Mutating a minibinder against a DM13 domain-containing protein

The target is a DM13 domain-containing protein from Roseisolibacter.

Target sequence: MHPYSIRRSATLVLLAAVVGCAAPADAPTAPAPSATPARSASAALPLVGATMRFGRPDMNAFAQMSPSAMPHTQAGHAVDRVFPGTVVIARGQTVAFESFPVHQIAVYAPGTRPADIRVDAEHLADAETPWGTFPDVLIDDPANRLALSPISFERMTWTPDAATFDRPGRYLVICTLVFHFVPTNMYGWVEVR

Starting binder: MEKVVLVLDFIFFVYIRLRKDGVSEEDALEVLQEMQKIFEKVLKEYGEADVKTVKEFLDKSKEKNGKYFSEKVLKMLDNFLKFMEEIEKNE

Every structure and binding effect described here is computed, not measured.

What happens when the binder takes L8V, F10Y, F12G and L32F together? In its first helix, Leu8, Phe10 and Phe12 rest against target Phe62, Trp131 and Phe179 respectively, while Leu32 in the second helix grazes target His72. The modelled interaction gets weaker, and the starting design remains the current lead. No reliable pose emerges, so contacts cannot explain the loss.

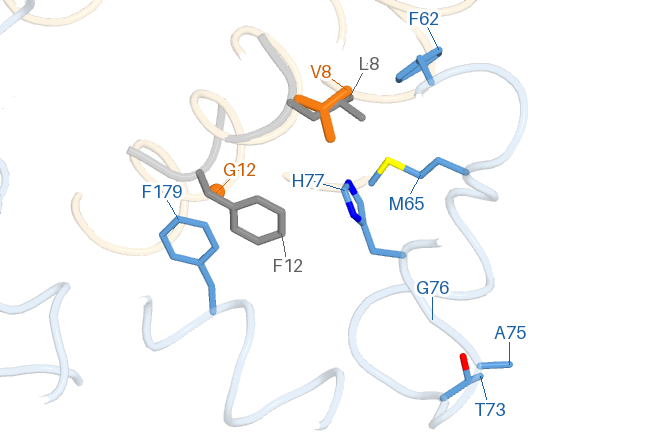
L8V and F12G near target Phe62, His77 and Phe179, with old side chains gray, new ones orange and target residues blue. These views use one predicted model apiece and draw its polar contacts as dashes; the text counts only contacts that most of the models share.

What about F12K with N90R? Binder Phe12 lies on target Phe179, and Asn90, at the end of the fourth helix, has no lasting partner. The modelled interaction gets stronger, and this becomes the current lead. In a shifted pose, Lys12 still lies along target Phe179 and hydrogen-bonds to His77, while Arg90 forms a salt bridge with target Glu154. Long, positively charged side chains probably suit both spots, though their contributions cannot be separated.

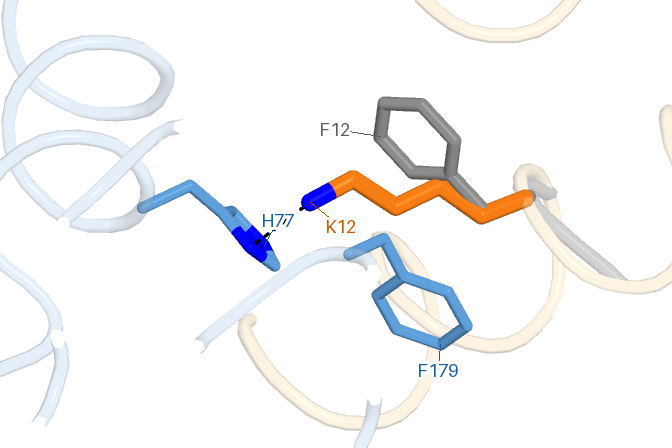
F12K beside target His77 and Phe179, with the old binder laid onto the new pose.

How does the binder respond to E2D, D9E and Q36E? Its Glu2 touches target Phe100, and its Gln36 brushes Met70. Its Asp9 hydrogen-bonds to target His180 and the Val102 backbone, close to the like charge of Asp80. The step strengthens the modelled interaction, so all three mutations carry forward. The pose moves again: Asp2 meets target Pro101, Glu9 keeps the His180 bond and its acidic neighbour, and Glu36 hydrogen-bonds to His72. That new bond may help, as may a salt bridge that now joins binder Lys12 to target Asp80.

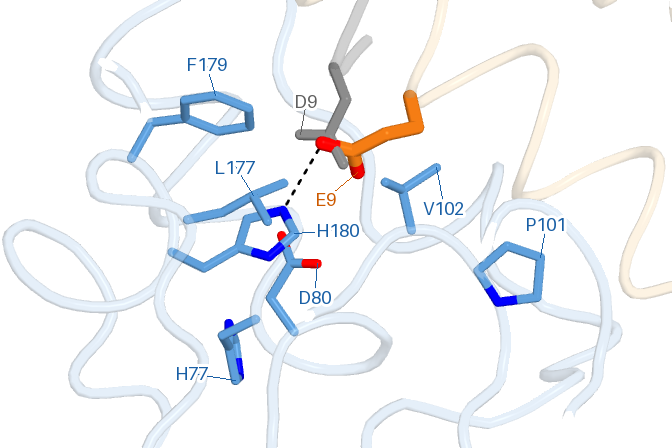
D9E among target Asp80, Val102 and His180.

Now take L32F, Q33D and F83H: what follows? Binder Leu32 leans on target His72, Gln33 has no regular partner, and Phe83 in the fourth helix covers target Pro130, Trp131 and Phe153. The modelled interaction weakens, and the mutations are dropped. As the binder shifts, its Phe32 meets target Ile6, and its His83 hydrogen-bonds to Trp131 and Glu154 but leaves Phe153. Polar bonds may be poor compensation on so hydrophobic a patch.

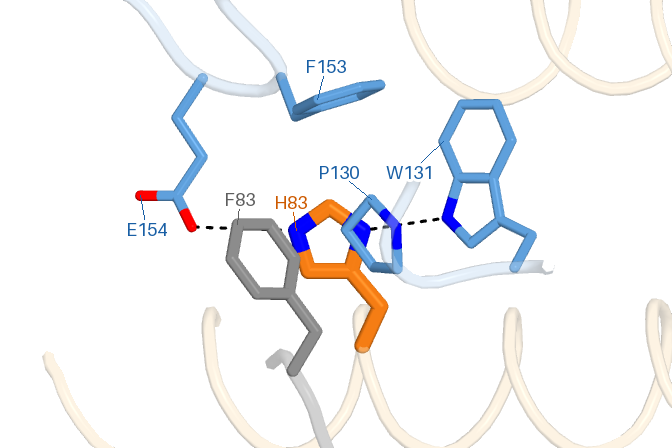
F83H with target Pro130, Trp131, Phe153 and Glu154.

What do V5G and L29V do? Binder Val5 only skims target Arg56, Val79 and Pro101, and Leu29 makes no steady contact. The modelled interaction is essentially unchanged, and the current lead stands. Gly5 just reaches target Pro101 and Val29 stays free, suggesting that neither old side chain contributes much.

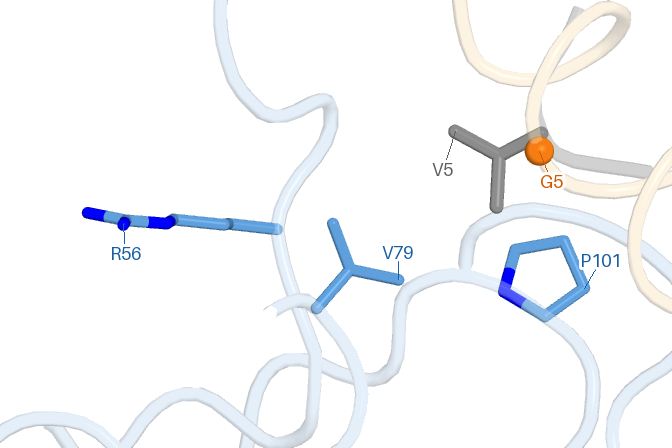
V5G near target Arg56, Val79 and Pro101.

Where do D2E, F13Y, R17Q and Q33R take us? Binder Asp2 touches target Pro101, and Phe13 nestles among Thr129, Trp131, Phe134 and Phe179. Binder Arg17 hydrogen-bonds to the backbone of target Thr133, while Gln33 is unpaired. This set gives a weaker modelled interaction and is left behind. Glu2 and Tyr13 keep their partners in a shifted pose, but Gln17 loses the backbone bond and Glu36 leaves target His72. Those losses may matter, as may bringing a hydroxyl into a largely aromatic pocket.

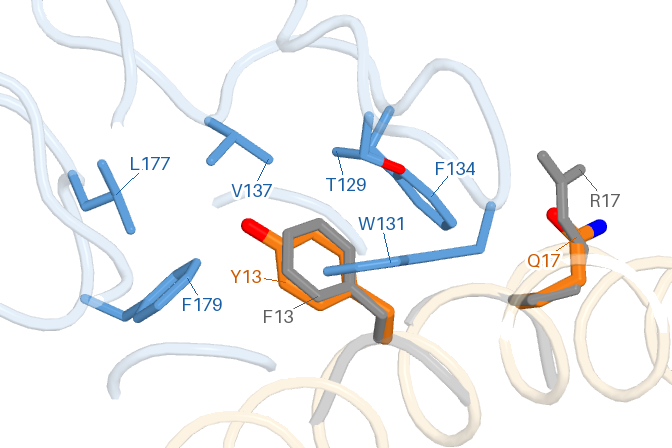
F13Y and R17Q near target Thr129, Trp131, Phe134 and Phe179, with the old binder laid onto the new pose.

What is the effect of E40K with M76A? Binder Glu40, in the second helix, lies against target Phe62, and Met76, in the fourth, against Trp131 and Phe134. The modelled interaction stays about level, so the current lead is kept. Both replacements only graze those partners, but binder Phe13 picks up target Val137, and Arg17 picks up Phe134 and Pro135, perhaps offsetting the loss.

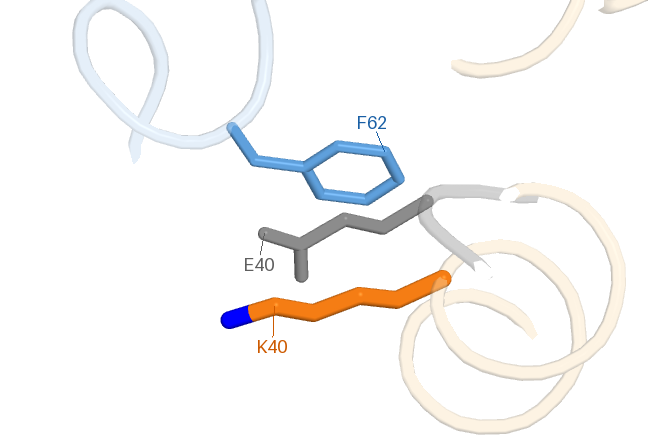
E40K beside target Phe62.

Suppose the mutations are F10H, K12E and F39V: what then? Binder Phe10 sits on target Trp131, Lys12 pairs with Asp80, and Phe39 meets Phe62. The modelled interaction gets much weaker, and none is retained. His10 still touches target Trp131, but Val39 loses Phe62. Glu12 hydrogen-bonds to target His72 and His180, yet puts a negative charge beside Asp80. Turning attraction into repulsion is a likely cost, on top of the reduced hydrophobic surface.

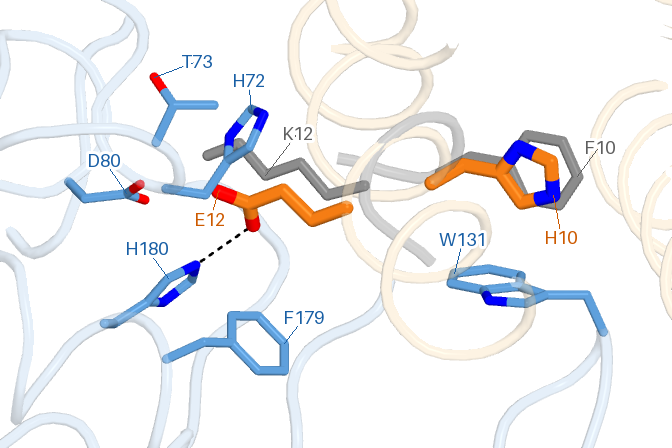
K12E and F10H with target His72, Asp80, Trp131 and His180.

How do E40R and F83T fare? Binder Glu40 contacts target Phe62, and Phe83 spans Pro130, Trp131 and Phe153. The modelled interaction weakens sharply, leaving the current lead in place. Arg40 finds a hydrogen bond to the backbone of target Met65, but Thr83 reaches only Pro130. Threonine is probably too small and polar to stand in for the ring.

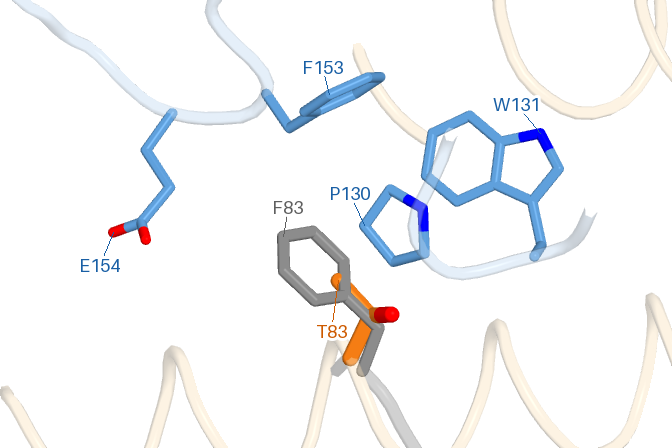
F83T near target Pro130, Trp131, Phe153 and Glu154.

What comes of F13Y, Q33E and R90D? Binder Phe13 occupies the target's aromatic pocket, Gln33 is free, and Arg90 pairs with target Glu154. The result is a far weaker modelled interaction, and the set is discarded. Tyr13 keeps the same neighbours and Glu33 finds none, while both Asp90 and binder Ile87 are out of touch with target Glu154. The broken salt bridge is a plausible cause, though the tyrosine may share responsibility.

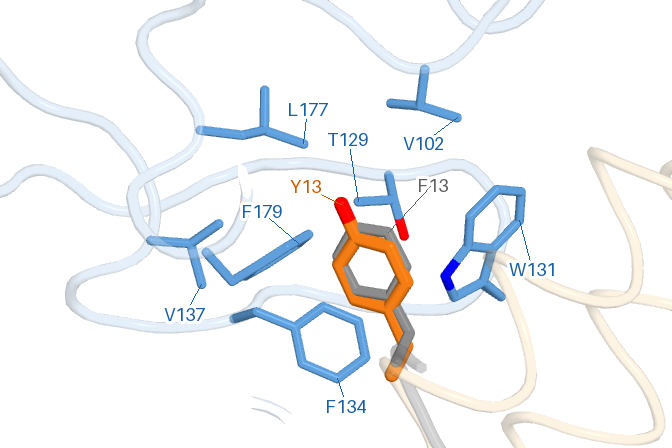
F13Y among target Thr129, Trp131, Phe134 and Phe179.

What if the step is F10M with F83L? Both binder rings touch target Trp131, and Phe83 also meets Pro130 and Phe153. The modelled interaction becomes much weaker, so the phenylalanines stay. Met10 and Leu83 both still reach target Trp131, but Leu83 misses Phe153. Since the replacements are hydrophobic too, the size and flat shape of a ring seem to matter at one or both positions.

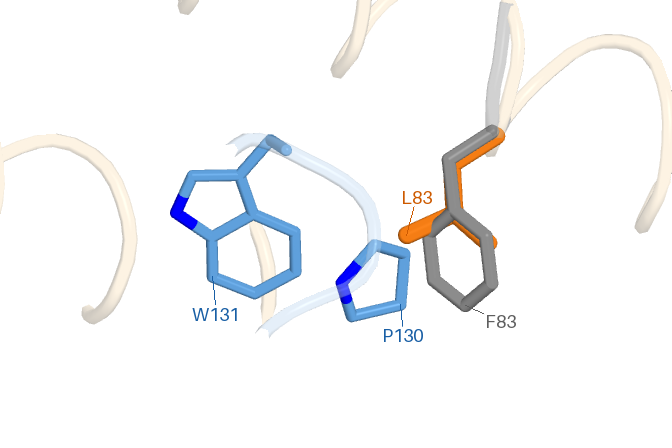
F83L beside target Pro130 and Trp131, with the old binder laid onto the new pose.

What should we expect from L32I, Q33K and I87D? Binder Leu32 touches target His72, Gln33 has no partner, and Ile87 in the fourth helix rests against target Glu154. A large weakening of the modelled interaction follows, and the current lead holds. Neither Ile32 nor Lys33 makes steady contact, and Asp87 sets its charge next to target Glu154. Repulsion between the two acids probably contributes.

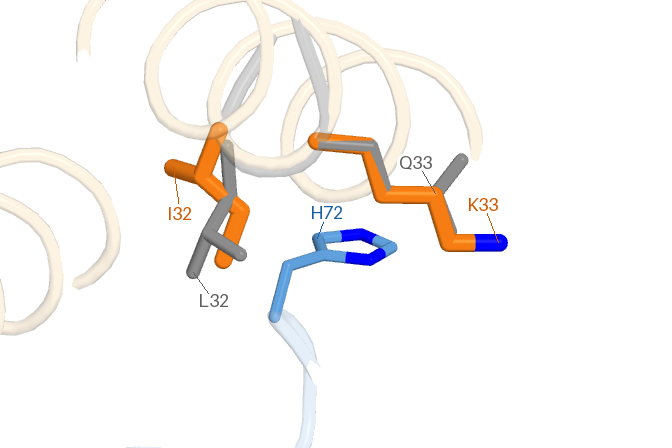
L32I and Q33K near target His72, with the old binder laid onto the new pose.

And K12P, K20N, E36Q and E40D? Binder Lys12 pairs with target Asp80, Lys20 brushes Pro135, Glu36 bonds to His72, and Glu40 lies on Phe62. The modelled interaction is greatly weakened, and these mutations go no further. The new side chains make only glancing contacts, with the salt bridge and the His72 bond both gone. Proline also lacks the backbone hydrogen-bond donor that a helix relies on, so it may distort the first helix.

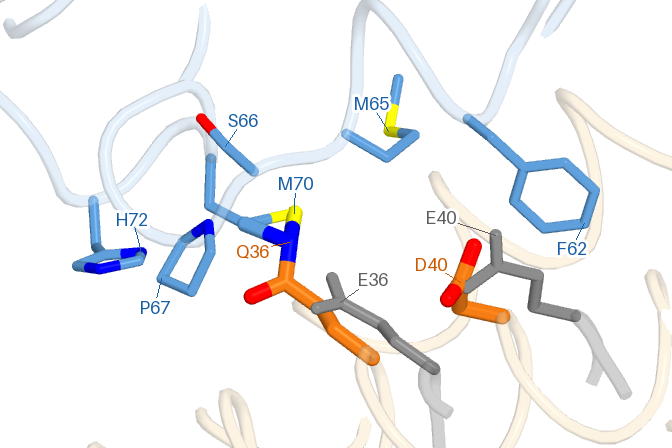
E36Q and E40D near target Phe62, Met65 and His72.

What happens with M1W, F13I, E25T and L32Y? Binder Met1, ahead of the first helix, skims target Pro57 and Met59, and Phe13 sits in the aromatic pocket. In the binder's second helix, Glu25 is unpaired and Leu32 touches target His72. The modelled interaction comes out far weaker, and the set is dropped. Without a dependable pose the cause is uncertain, although branched isoleucine may fill the pocket poorly.

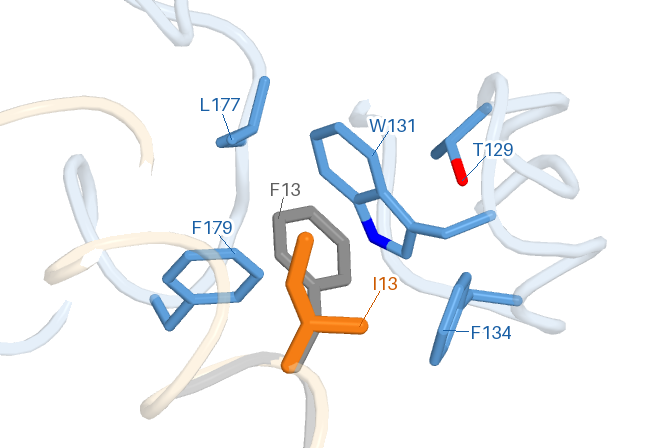
F13I near target Trp131, Phe134 and Phe179, with the variant laid onto the earlier design's pose.

How does the binder do with V5L, L29S, L32F and Q33D? Its Val5 skims target Arg56, Val79 and Pro101, its Leu32 touches His72, and its Leu29 and Gln33 are free. The modelled interaction gets stronger, making this the current lead. The pose shifts, with Leu5 settling on target Val79 and binder Leu6 gaining Pro101. Phe32 only brushes target His77, Ser29 and Asp33 stay unpaired, and Glu36 leaves His72. Closer packing along the first helix may explain the gain, though no mutation is tested alone.

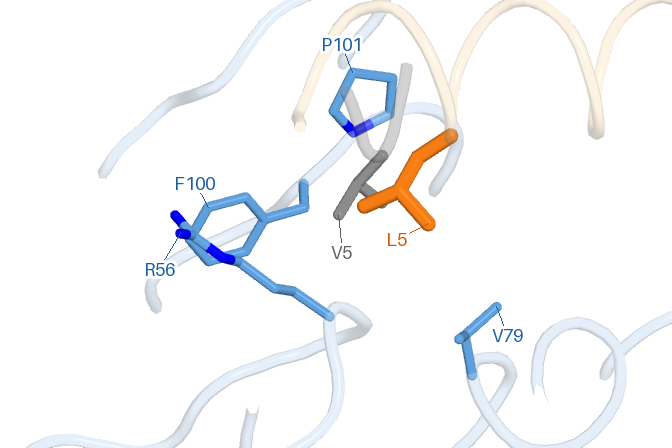
V5L with target Arg56, Val79, Phe100 and Pro101.

What about E9M, F13Q and F32D? Binder Glu9 touches target Val102 and bonds to His180 near Asp80, Phe13 fills the aromatic pocket, and Phe32 brushes His77. The modelled interaction gets much weaker, and the current lead stays. No trustworthy pose is found, so it is only an inference that polar glutamine in the pocket, or the loss of Glu9's hydrogen bond, does the damage.

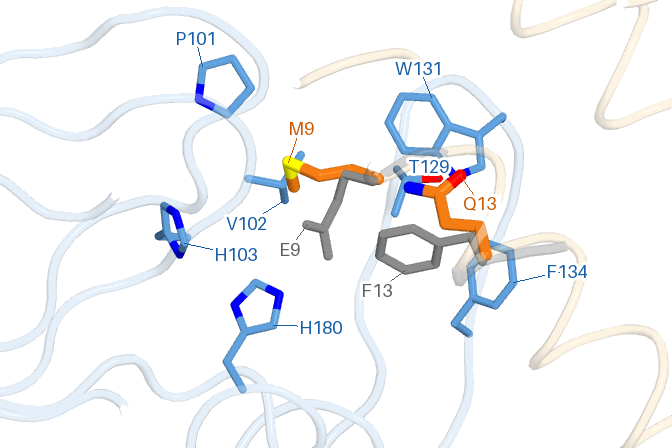
F13Q and E9M near target Val102, Trp131, Phe134 and His180, with the variant laid onto the earlier design's pose.

The best design overall therefore carries E2D, V5L, D9E, F12K, L29S, L32F, Q33D, Q36E and N90R. Its modelled interaction is far stronger than the starting design's, and its interface is predicted with confidence.

Final binder: MDKVLLVLEFIKFVYIRLRKDGVSEEDASEVFDEMEKIFEKVLKEYGEADVKTVKEFLDKSKEKNGKYFSEKVLKMLDNFLKFMEEIEKRE

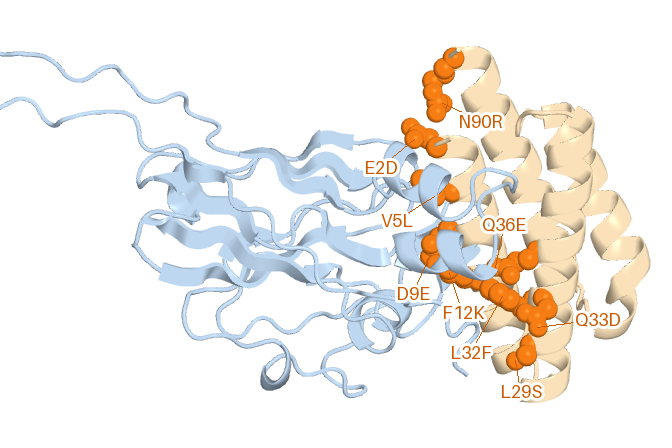
The whole final complex, with the target pale blue, the binder pale orange and side chains that differ from the start as orange spheres.

So what does this target want? The predictions favor a hydrophobic centre around target Trp131, supplied by the binder's first and fourth helices. Binder Phe13 fills the pocket that includes target Phe134 and Phe179, Phe83 reaches Pro130 and Phe153, and Phe10 and Phe80 press on Trp131 itself. Binder Leu5 and Leu6 extend the packing to target Val79 and Pro101.

Around that centre, the predictions favor matched polar partners: binder Lys12 for target Asp80, Arg90 for Glu154, Glu9 for His180, Arg17 for the Thr133 backbone, and Glu36 for a histidine, His77 in the final design. They disfavor acids at binder positions 12, 87 and 90, proline at 12, and replacing phenylalanine at 10, 13 or 83. Because every step combines mutations, each of these preferences is inferred from the company it keeps rather than shown in isolation.